Student: What surface does the binder cover on this target, a cyclic nucleotide-binding domain-containing protein from Alphaproteobacteria?

The target sequence is MGGYYIVEEYISWEPNTVIYKFGDQSDYAYLLEKGAVEILSENGTKVGYVNAKEVFGEQSILLETPRTVTAVAIEKSSAVKIPKETLLKEFKESSILIRAILRSTYLRLTNLNTTITKDLKNFFDKYH

The starting 78-residue minibinder is MSEREKLYEKLLEITEKTISGELSFEEFVDKAKELKKEYAEVLKKDPSLTMEEAIDEINNFVQAVINHLFKVVIKLAQ

Predicted starting complex, target first:
């Protein structure tokens, strides 16, 4: 069959626009073309940032969860929207090794939270 | 700059070094694990925190670590 087509859907945000919130359904990731985005935790702590030419919003899609963070445009920004289904299809078609490494490392980094959380709870119980 | 803010900056630093190739992926993971432990120790030293607040703070830092992990993995896959 003949050629292929690259379909790009653009979106723009004014400064201080909330792009998505913690807990939202994750339908898109974004490739930021211009501007800047801050990533906030559930309670509003700055936990990351996104510069032009970086992808964001992909984590919850790849983990198949609701949004795990809030994203806010802090400048006038523009991005290419990446539909959830497109990202998942391309990721599943990528190297199985990369997917396994991501999954394994994610679990290793999150499993330590259980241990650290137990240590913190024990400490605070002791020093009330 | 607070001790907690310094740890967020160190996390960014190891991420940038990993993307640039200065650090290996394995070194990134090892260093991120050490930063998480260090962050927990900083929280223990803060007398103003309740247990609930300290748990929230470590969860926030872990979320930051995970955000940087995804940034690294996606960049290395390109």
């Amino acid at each position: 069959m003949g050629g292929y087509y690259i379909v790009e859907e653009y979106i723009s945000w004014e400064p201080n626009t909330v792009i998505y919130k913690f807990g939202d359904q994750s339908d898109y990731a974004y490739l930021l073309e211009k501007g800047a985005v801050e990533i906030l935790s559930e309670n509003g702590t700055k936990v990351g940032y996104v510069n032009a030419k970086e992808v964001f919003g992909e984590q919850s899609i790849l983990l198949e969860t609701p949004r795990t963070v809030t994203a806010v445009a802090i400048e006038k920004s523009s991005a290419v929207k990446i539909p959830k289904e497109t990202l998942l299809k391309e990721f599943k078609e990528s190297s199985i090794l990369i997917r396994a490494i991501l999954r394994s490392t994610y679990l290793r980094l999150t499993n330590l939270n259980t241990t650290i959380t137990k240590d913190l709870k024990n400490f605070f119980d002791k020093y009330h | 700059m607070s001790e907690r803010e310094k740890l967020y900056e160190k996390l960014l630093e190891i991420t940038e070094k990993t993307i640039s190739g200065e650090l290996s992926f394995e070194e990134f993971v090892d260093k991120a694990k050490e930063l998480k432990k260090e962050y927990a120790e900083v929280l223990k030293k803060d007398p103003s925190l309740t247990m609930e607040e300290a748990i929230d703070e470590i969860n926030n830092f872990v979320q930051a670590v995970i955000n940087h992990l995804f940034k690294v993995v996606i960049k290395l896959a390109q």

Tutor: The site spans several target helices and the neighbouring strands and loops, although the starting design has no reliable placement on it. All structures and binding effects here, however believable, are computed rather than measured.

Student: What happens to binding with Lys44Leu, in the binder's second helix?

Tutor: It is predicted to go down. Leucine replaces a positive charge with a hydrophobic group, but neither version settles into a dependable position, so contacts cannot explain the loss.

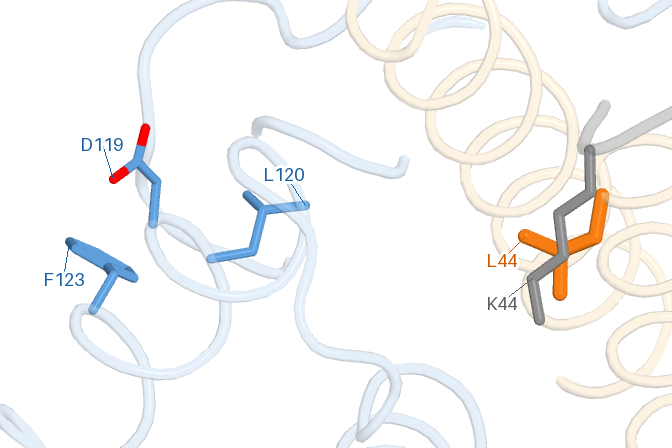
Lys44Leu near target Asp119, Leu120 and Phe123, with the old side chain gray, the new one orange and target residues blue. Here and below, any dashes link polar atoms that lie close in one sampled model; the description keeps to bonds found in a majority of the models.

Student: Is complex formation favoured or disfavoured by Leu43Phe, next door?

Tutor: Disfavoured, the prediction says. The aromatic ring may be harder to accommodate than leucine, though with both placements uncertain that is only a guess.

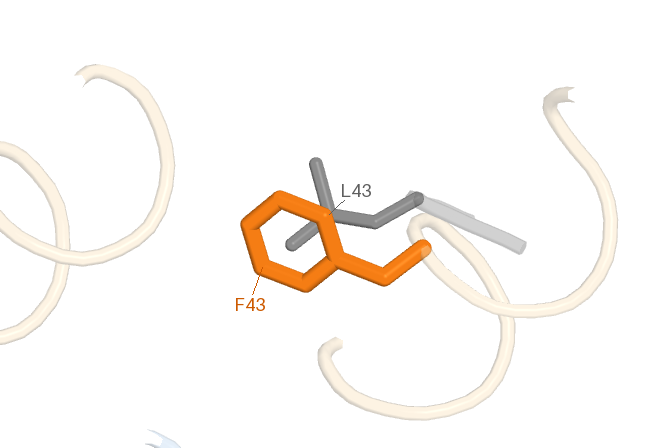
Leu43Phe, with the old binder laid onto the new pose and no target residue near enough to draw.

Student: Is the Ala54Phe candidate, altered in the third helix, a weaker or stronger partner?

Tutor: Weaker, as modelled. A methyl group becomes a bulky ring, and there is still no trustworthy interface to interpret.

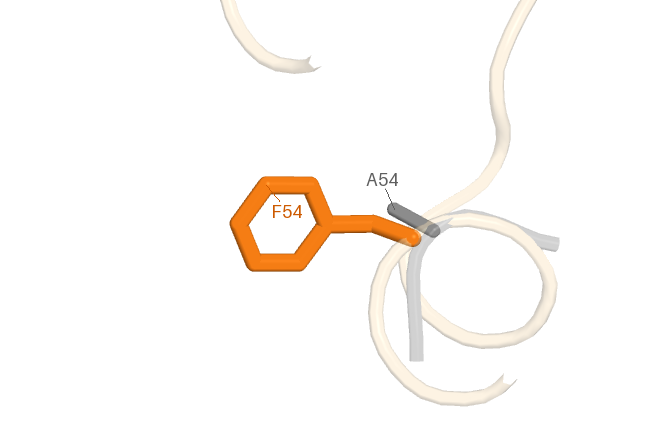
Ala54Phe, with the old binder overlaid on the new pose and no target residue within drawing range.

Student: Does Ile74Glu, late in the third helix, leave binding intact?

Tutor: Yes, predicted binding is essentially untouched. The new glutamate lies near target Glu58, an unpromising pairing of negative charges. The mutation is not kept.

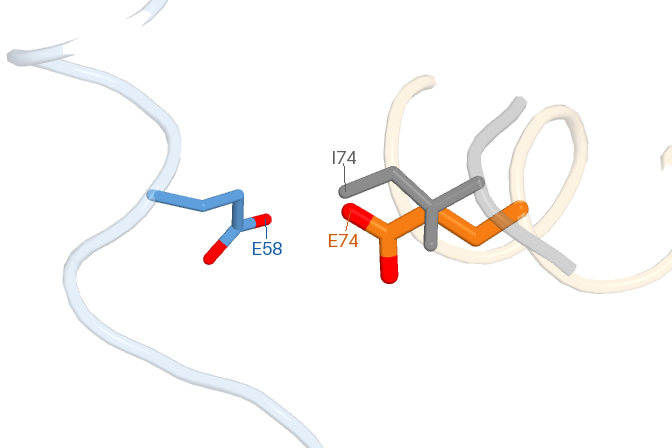
Ile74Glu beside target Glu58.

Student: Would Ala40Ser, in the second helix, make the binder better?

Tutor: Probably not; it looks unchanged in the prediction. Serine adds a hydroxyl while staying small, and the binder's placement remains unresolved. Alanine stays.

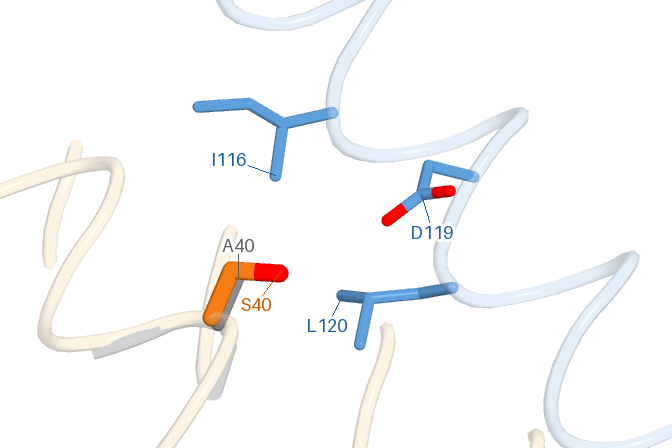
Ala40Ser with target Ile116, Asp119 and Leu120.

Student: What happens to binding with Val62Ile, in the third helix?

Tutor: It is expected to stay put. The slightly larger isoleucine rests against target Asn113, but extra hydrocarbon may offer little to that polar amide. The starting sequence remains the working design.

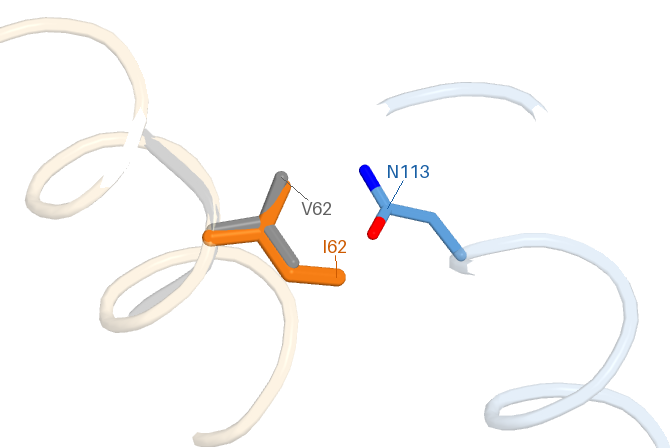
Val62Ile beside target Asn113.

Student: Is complex formation favoured or disfavoured by Phe25Arg, in the second helix?

Tutor: Disfavoured, by prediction. Trading an aromatic ring for a flexible, charged chain may sacrifice hydrophobic packing, but neither version is placed securely enough to tell. The binder keeps Phe25.

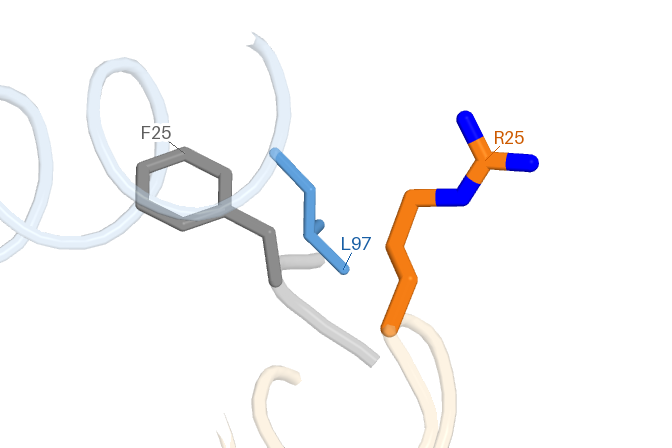
Phe25Arg near target Leu97, with the old binder laid onto the new pose.

Student: Is the Asn60Asp candidate, altered in the third helix, a weaker or stronger partner?

Tutor: Stronger, as modelled. The binder now has a defined position, in which its Asp60 hydrogen-bonds to Ser41, Asn43 and Thr45 of a target loop and nestles against the latter two. Aspartate is about the size of asparagine, but both its terminal oxygens accept hydrogen bonds, which plausibly suits this cluster of hydroxyl and amide donors. This becomes the working design.

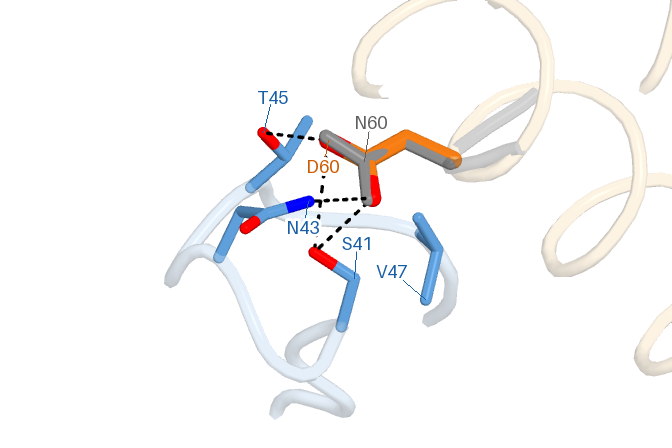
Asn60Asp with target Ser41, Asn43, Thr45 and Val47.

Student: Do Ala40Glu and Asp60Glu together leave binding intact?

Tutor: No, they severely impair predicted binding. In the working design, binder Ala40 touches target Leu120 and Asp60 holds the loop; this candidate loses its defined position altogether. A carboxylate beside leucine could be costly, as could a longer reach at the loop, but this pair cannot separate the two effects.

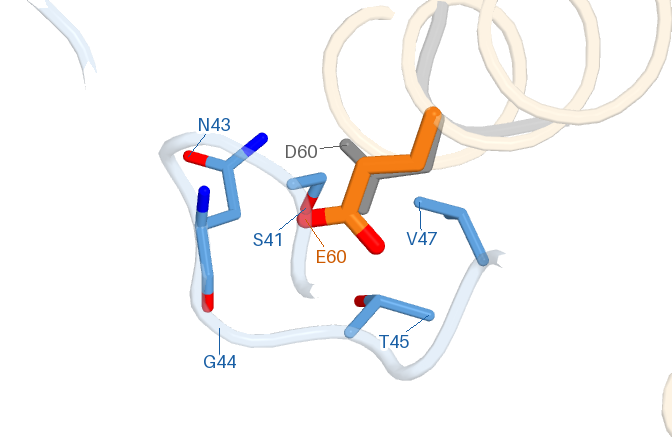
Asp60Glu, laid onto the earlier design's pose, with target Ser41, Asn43, Gly44, Thr45 and Val47.

Student: Would Val62Lys make the binder better?

Tutor: Probably, yes; computed binding improves. Valine has no consistent contact with the target, whereas lysine lies against target Asn113. Isoleucine also reaches that residue without a benefit, albeit in the starting design, so lysine's length or polar tip may matter. Elsewhere, binder Lys36 leaves target Ile116, and binder Glu41 approaches the similarly charged target Asp119. Val62Lys joins Asn60Asp in the working design.

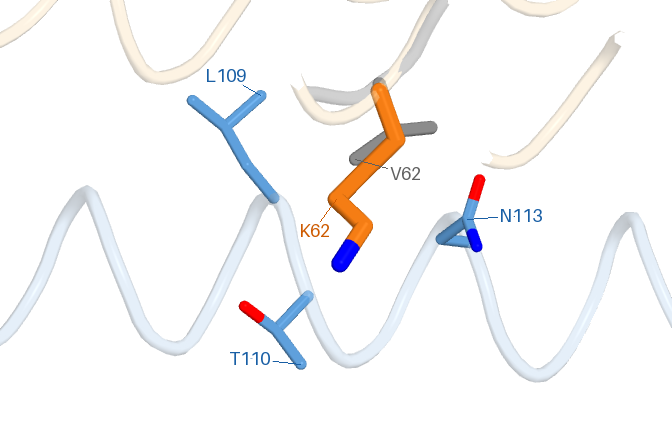
Val62Lys with target Leu109, Thr110 and Asn113.

Student: What happens to binding in the Leu43Ile candidate?

Tutor: It is predicted to fall sharply. Binder Leu43 sits against target Leu120, and isoleucine fails to hold that contact. Binder Ala40 also leaves Leu120, and Lys44 loses its salt bridge to target Asp119, although binder Ile66 gains target Thr110. Leucine and isoleucine are the same size, so branching nearer the backbone seems to upset this patch.

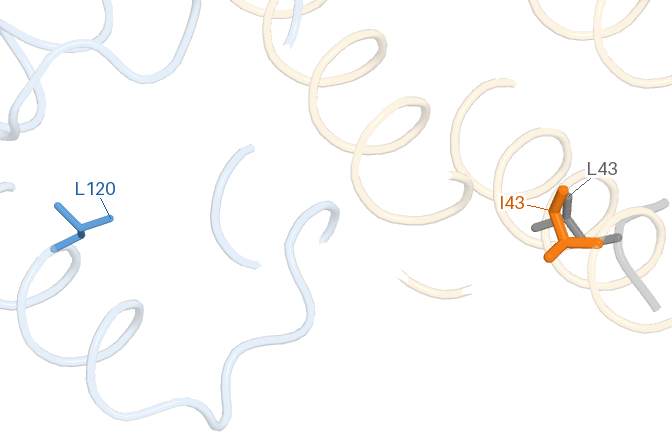
Leu43Ile beside target Leu120.

Student: Is complex formation favoured or disfavoured by Leu43Ala with Ile66Thr?

Tutor: Strongly disfavoured in the prediction. Beforehand, binder Leu43 meets target Leu120, and Ile66, in the third helix, meets target Tyr106 and Leu109. Afterwards no reliable arrangement remains. Both mutations remove hydrophobic surface, and either or both could be responsible.

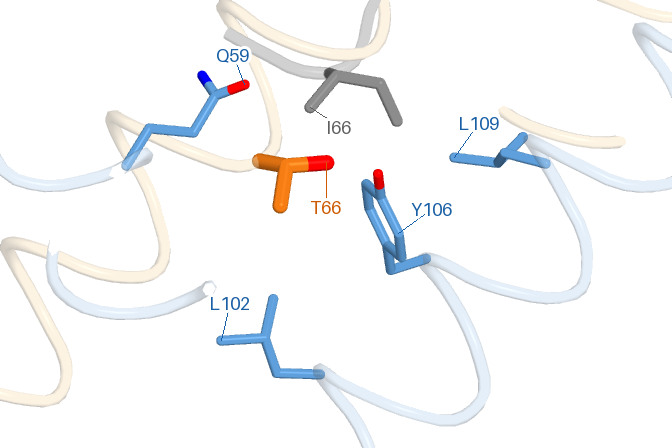
Ile66Thr, laid onto the earlier design's pose, with target Gln59, Leu102, Tyr106 and Leu109.

Student: Is the Ala40His candidate a weaker or stronger partner?

Tutor: Much weaker, it appears from the model. Alanine fits against target Leu120, while histidine finds no lasting partner. Along the same binder helix, Lys33 and Lys36 lose their packing against target Leu112 and Asn113, respectively. The ring is probably too large for such a close approach.

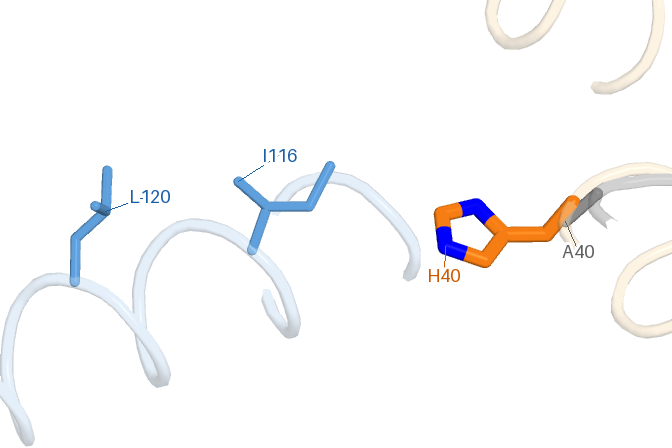
Ala40His with target Ile116 and Leu120.

Student: Do Met51Tyr and Ile55Tyr, early in the third helix, leave binding intact?

Tutor: Yes, computed binding is about the same. Met51 touches target Lys121, Phe124 and Asp125; its replacement touches Leu120, Lys121 and Phe124. Ile55 touches target Thr117, Leu120 and Lys121; its replacement keeps only Thr117. Binder Ile66 gains target Gln59, while Ala40 loses target Leu120. The rings seem to redistribute packing without improving it, and neither is kept.

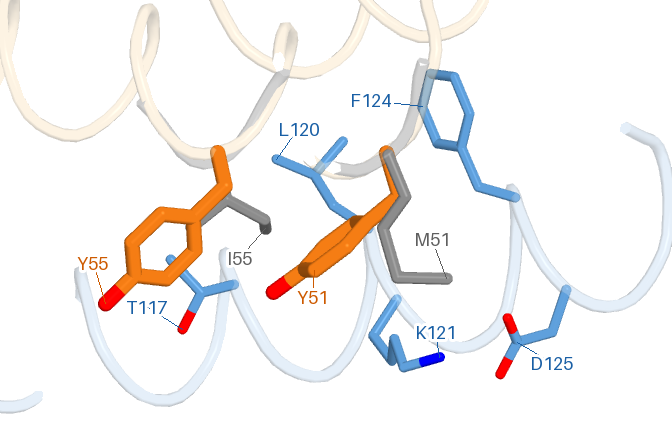
Met51Tyr and Ile55Tyr with target Thr117, Leu120, Lys121, Phe124 and Asp125.

Student: Would Asp60Glu with Ile74Thr make the binder better?

Tutor: Probably not; predicted binding looks worse. Glu60 retains the hydrogen bonds to the target loop, but binder Asp56 loses target Asn43. Thr74 only grazes target Glu58, against which isoleucine rests. New contacts from binder Leu12 and Lys71 to target Tyr49 apparently do not compensate.

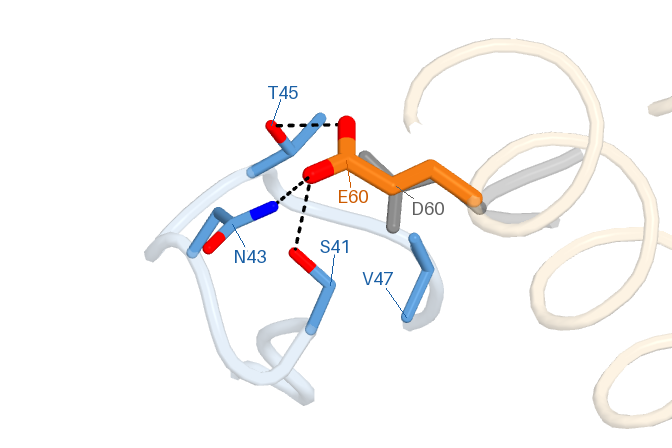
Asp60Glu in the paired candidate, with target Ser41, Asn43, Thr45 and Val47.

Student: What happens to binding with Asp60Glu alone?

Tutor: It is expected to go down. Glutamate still hydrogen-bonds to target Ser41, Asn43 and Thr45, so the contacts do not readily explain the loss. Its extra methylene may make the same bonds harder to hold in good geometry. The working design keeps aspartate.

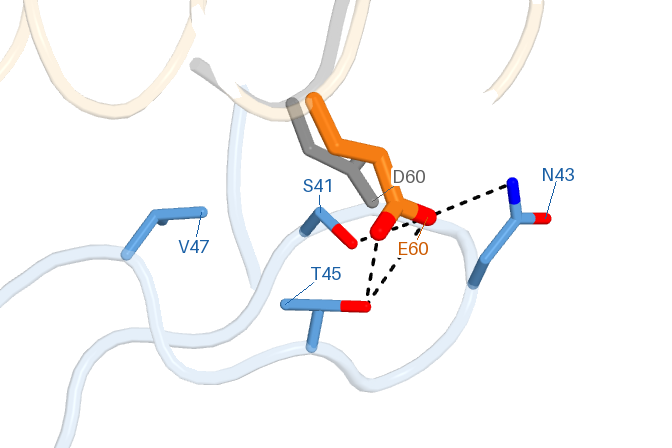
Asp60Glu alone, with target Ser41, Asn43, Thr45 and Val47.

Student: Is complex formation favoured or disfavoured by Lys33Trp in the second helix with Asn67Arg in the third?

Tutor: Heavily disfavoured, as computed. Tryptophan touches target Leu112, as lysine does. Asn67 hydrogen-bonds to target Gln59 and the Val47 backbone; arginine instead lies against target Ile39 and bonds to the Tyr49 backbone. Binder Gln63 loses its bond to target Gln59 and Val65 leaves target Leu109, though binder Lys36 regains target Ile116. A charge may sit poorly on those largely hydrophobic strands, but tryptophan could share the blame.

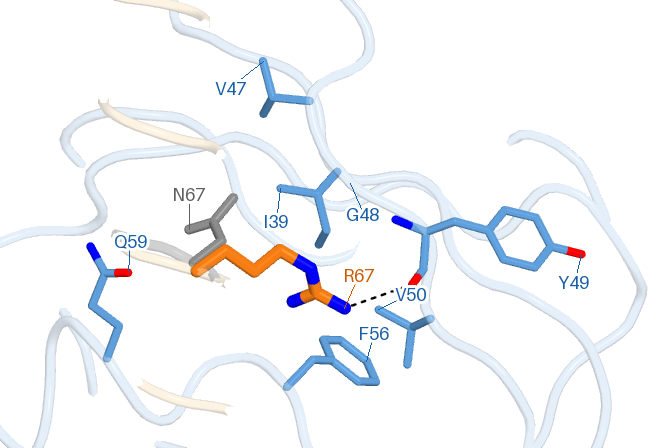
Asn67Arg with target Ile39, Val47, Gly48, Tyr49, Val50, Phe56 and Gln59.

Student: Is the candidate with Lys36Gln, in the second helix, and Asn67Phe a weaker or stronger partner?

Tutor: Much stronger, the prediction suggests. Phe67 gives up asparagine's hydrogen bonds and lies across target Ile39, Gly48 and Val50. Glycine, lacking a side chain, plausibly leaves room for a ring between hydrophobic neighbours. Gln36 keeps lysine's hydrogen bond to the target Leu109 backbone while shifting its packing from Asn113 to Leu112.

Binder Lys33, Lys37 and Ile66 gain contacts with target Leu109, Leu112 and Gln59, respectively, while binder Gln63 lets go of target Gln59 and Val69. The ring is an attractive explanation, but neither mutation appears alone, so the credit belongs to the pair. Both are kept.

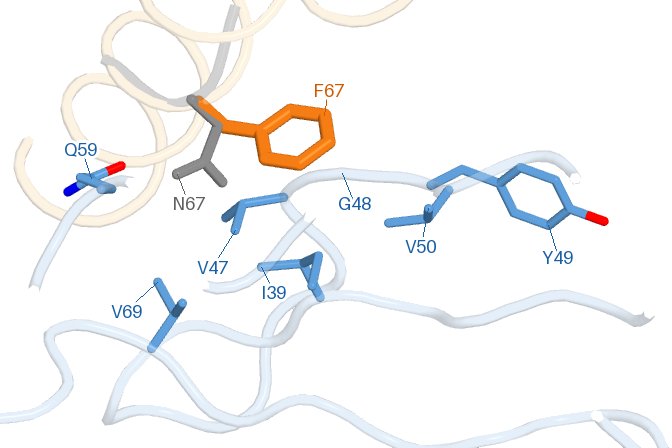
Asn67Phe with target Ile39, Val47, Gly48, Tyr49, Val50, Gln59 and Val69.

Student: Which design comes out best overall?

Tutor: The one carrying Lys36Gln, Asn60Asp, Val62Lys and Asn67Phe. It is predicted to bind far better than the start, with a confidently modelled interface.

Its sequence is MSEREKLYEKLLEITEKTISGELSFEEFVDKAKELQKEYAEVLKKDPSLTMEEAIDEINDFKQAVIFHLFKVVIKLAQ

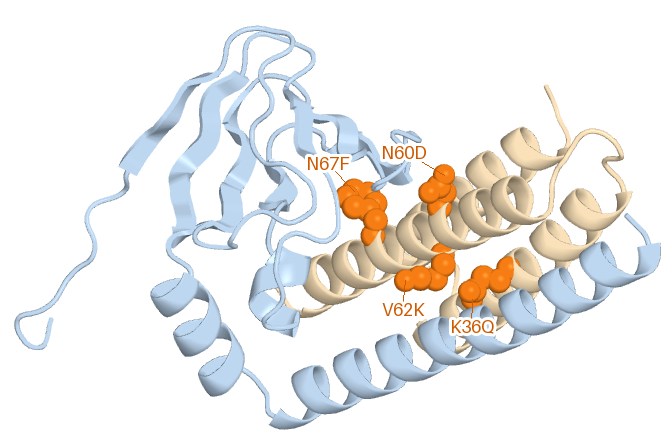
The whole final complex, with the target pale blue, the binder pale orange and side chains that differ from the start as orange spheres.

Student: What does this target want from a binder?

Tutor: The predictions favour a short carboxylate at binder position 60 for the target's Ser41, Asn43 and Thr45 loop, and lysine at 62 beside target Asn113. They also favour phenylalanine at 67 over the target's strands, together with glutamine at 36 by target Leu109 and Leu112.

Around target Leu120, they favour a small residue at binder position 40 and leucine at 43, with Lys44 pairing with target Asp119. Binder Phe25, Ile66, Leu69 and Phe70 supply further hydrophobic contact with the target's helices, and binder Lys71 and Lys75 form salt bridges with target Glu54, though most of these are never varied. Binder positions 51 and 55 tolerate a pair of tyrosines without benefit.

The predictions argue against bulk at binder positions 40 and 54, reshaping Leu43, arginine at 25, leucine at 44 and lengthening Asp60. Even mutations that preserve size or charge can lower predicted binding when they change the fit.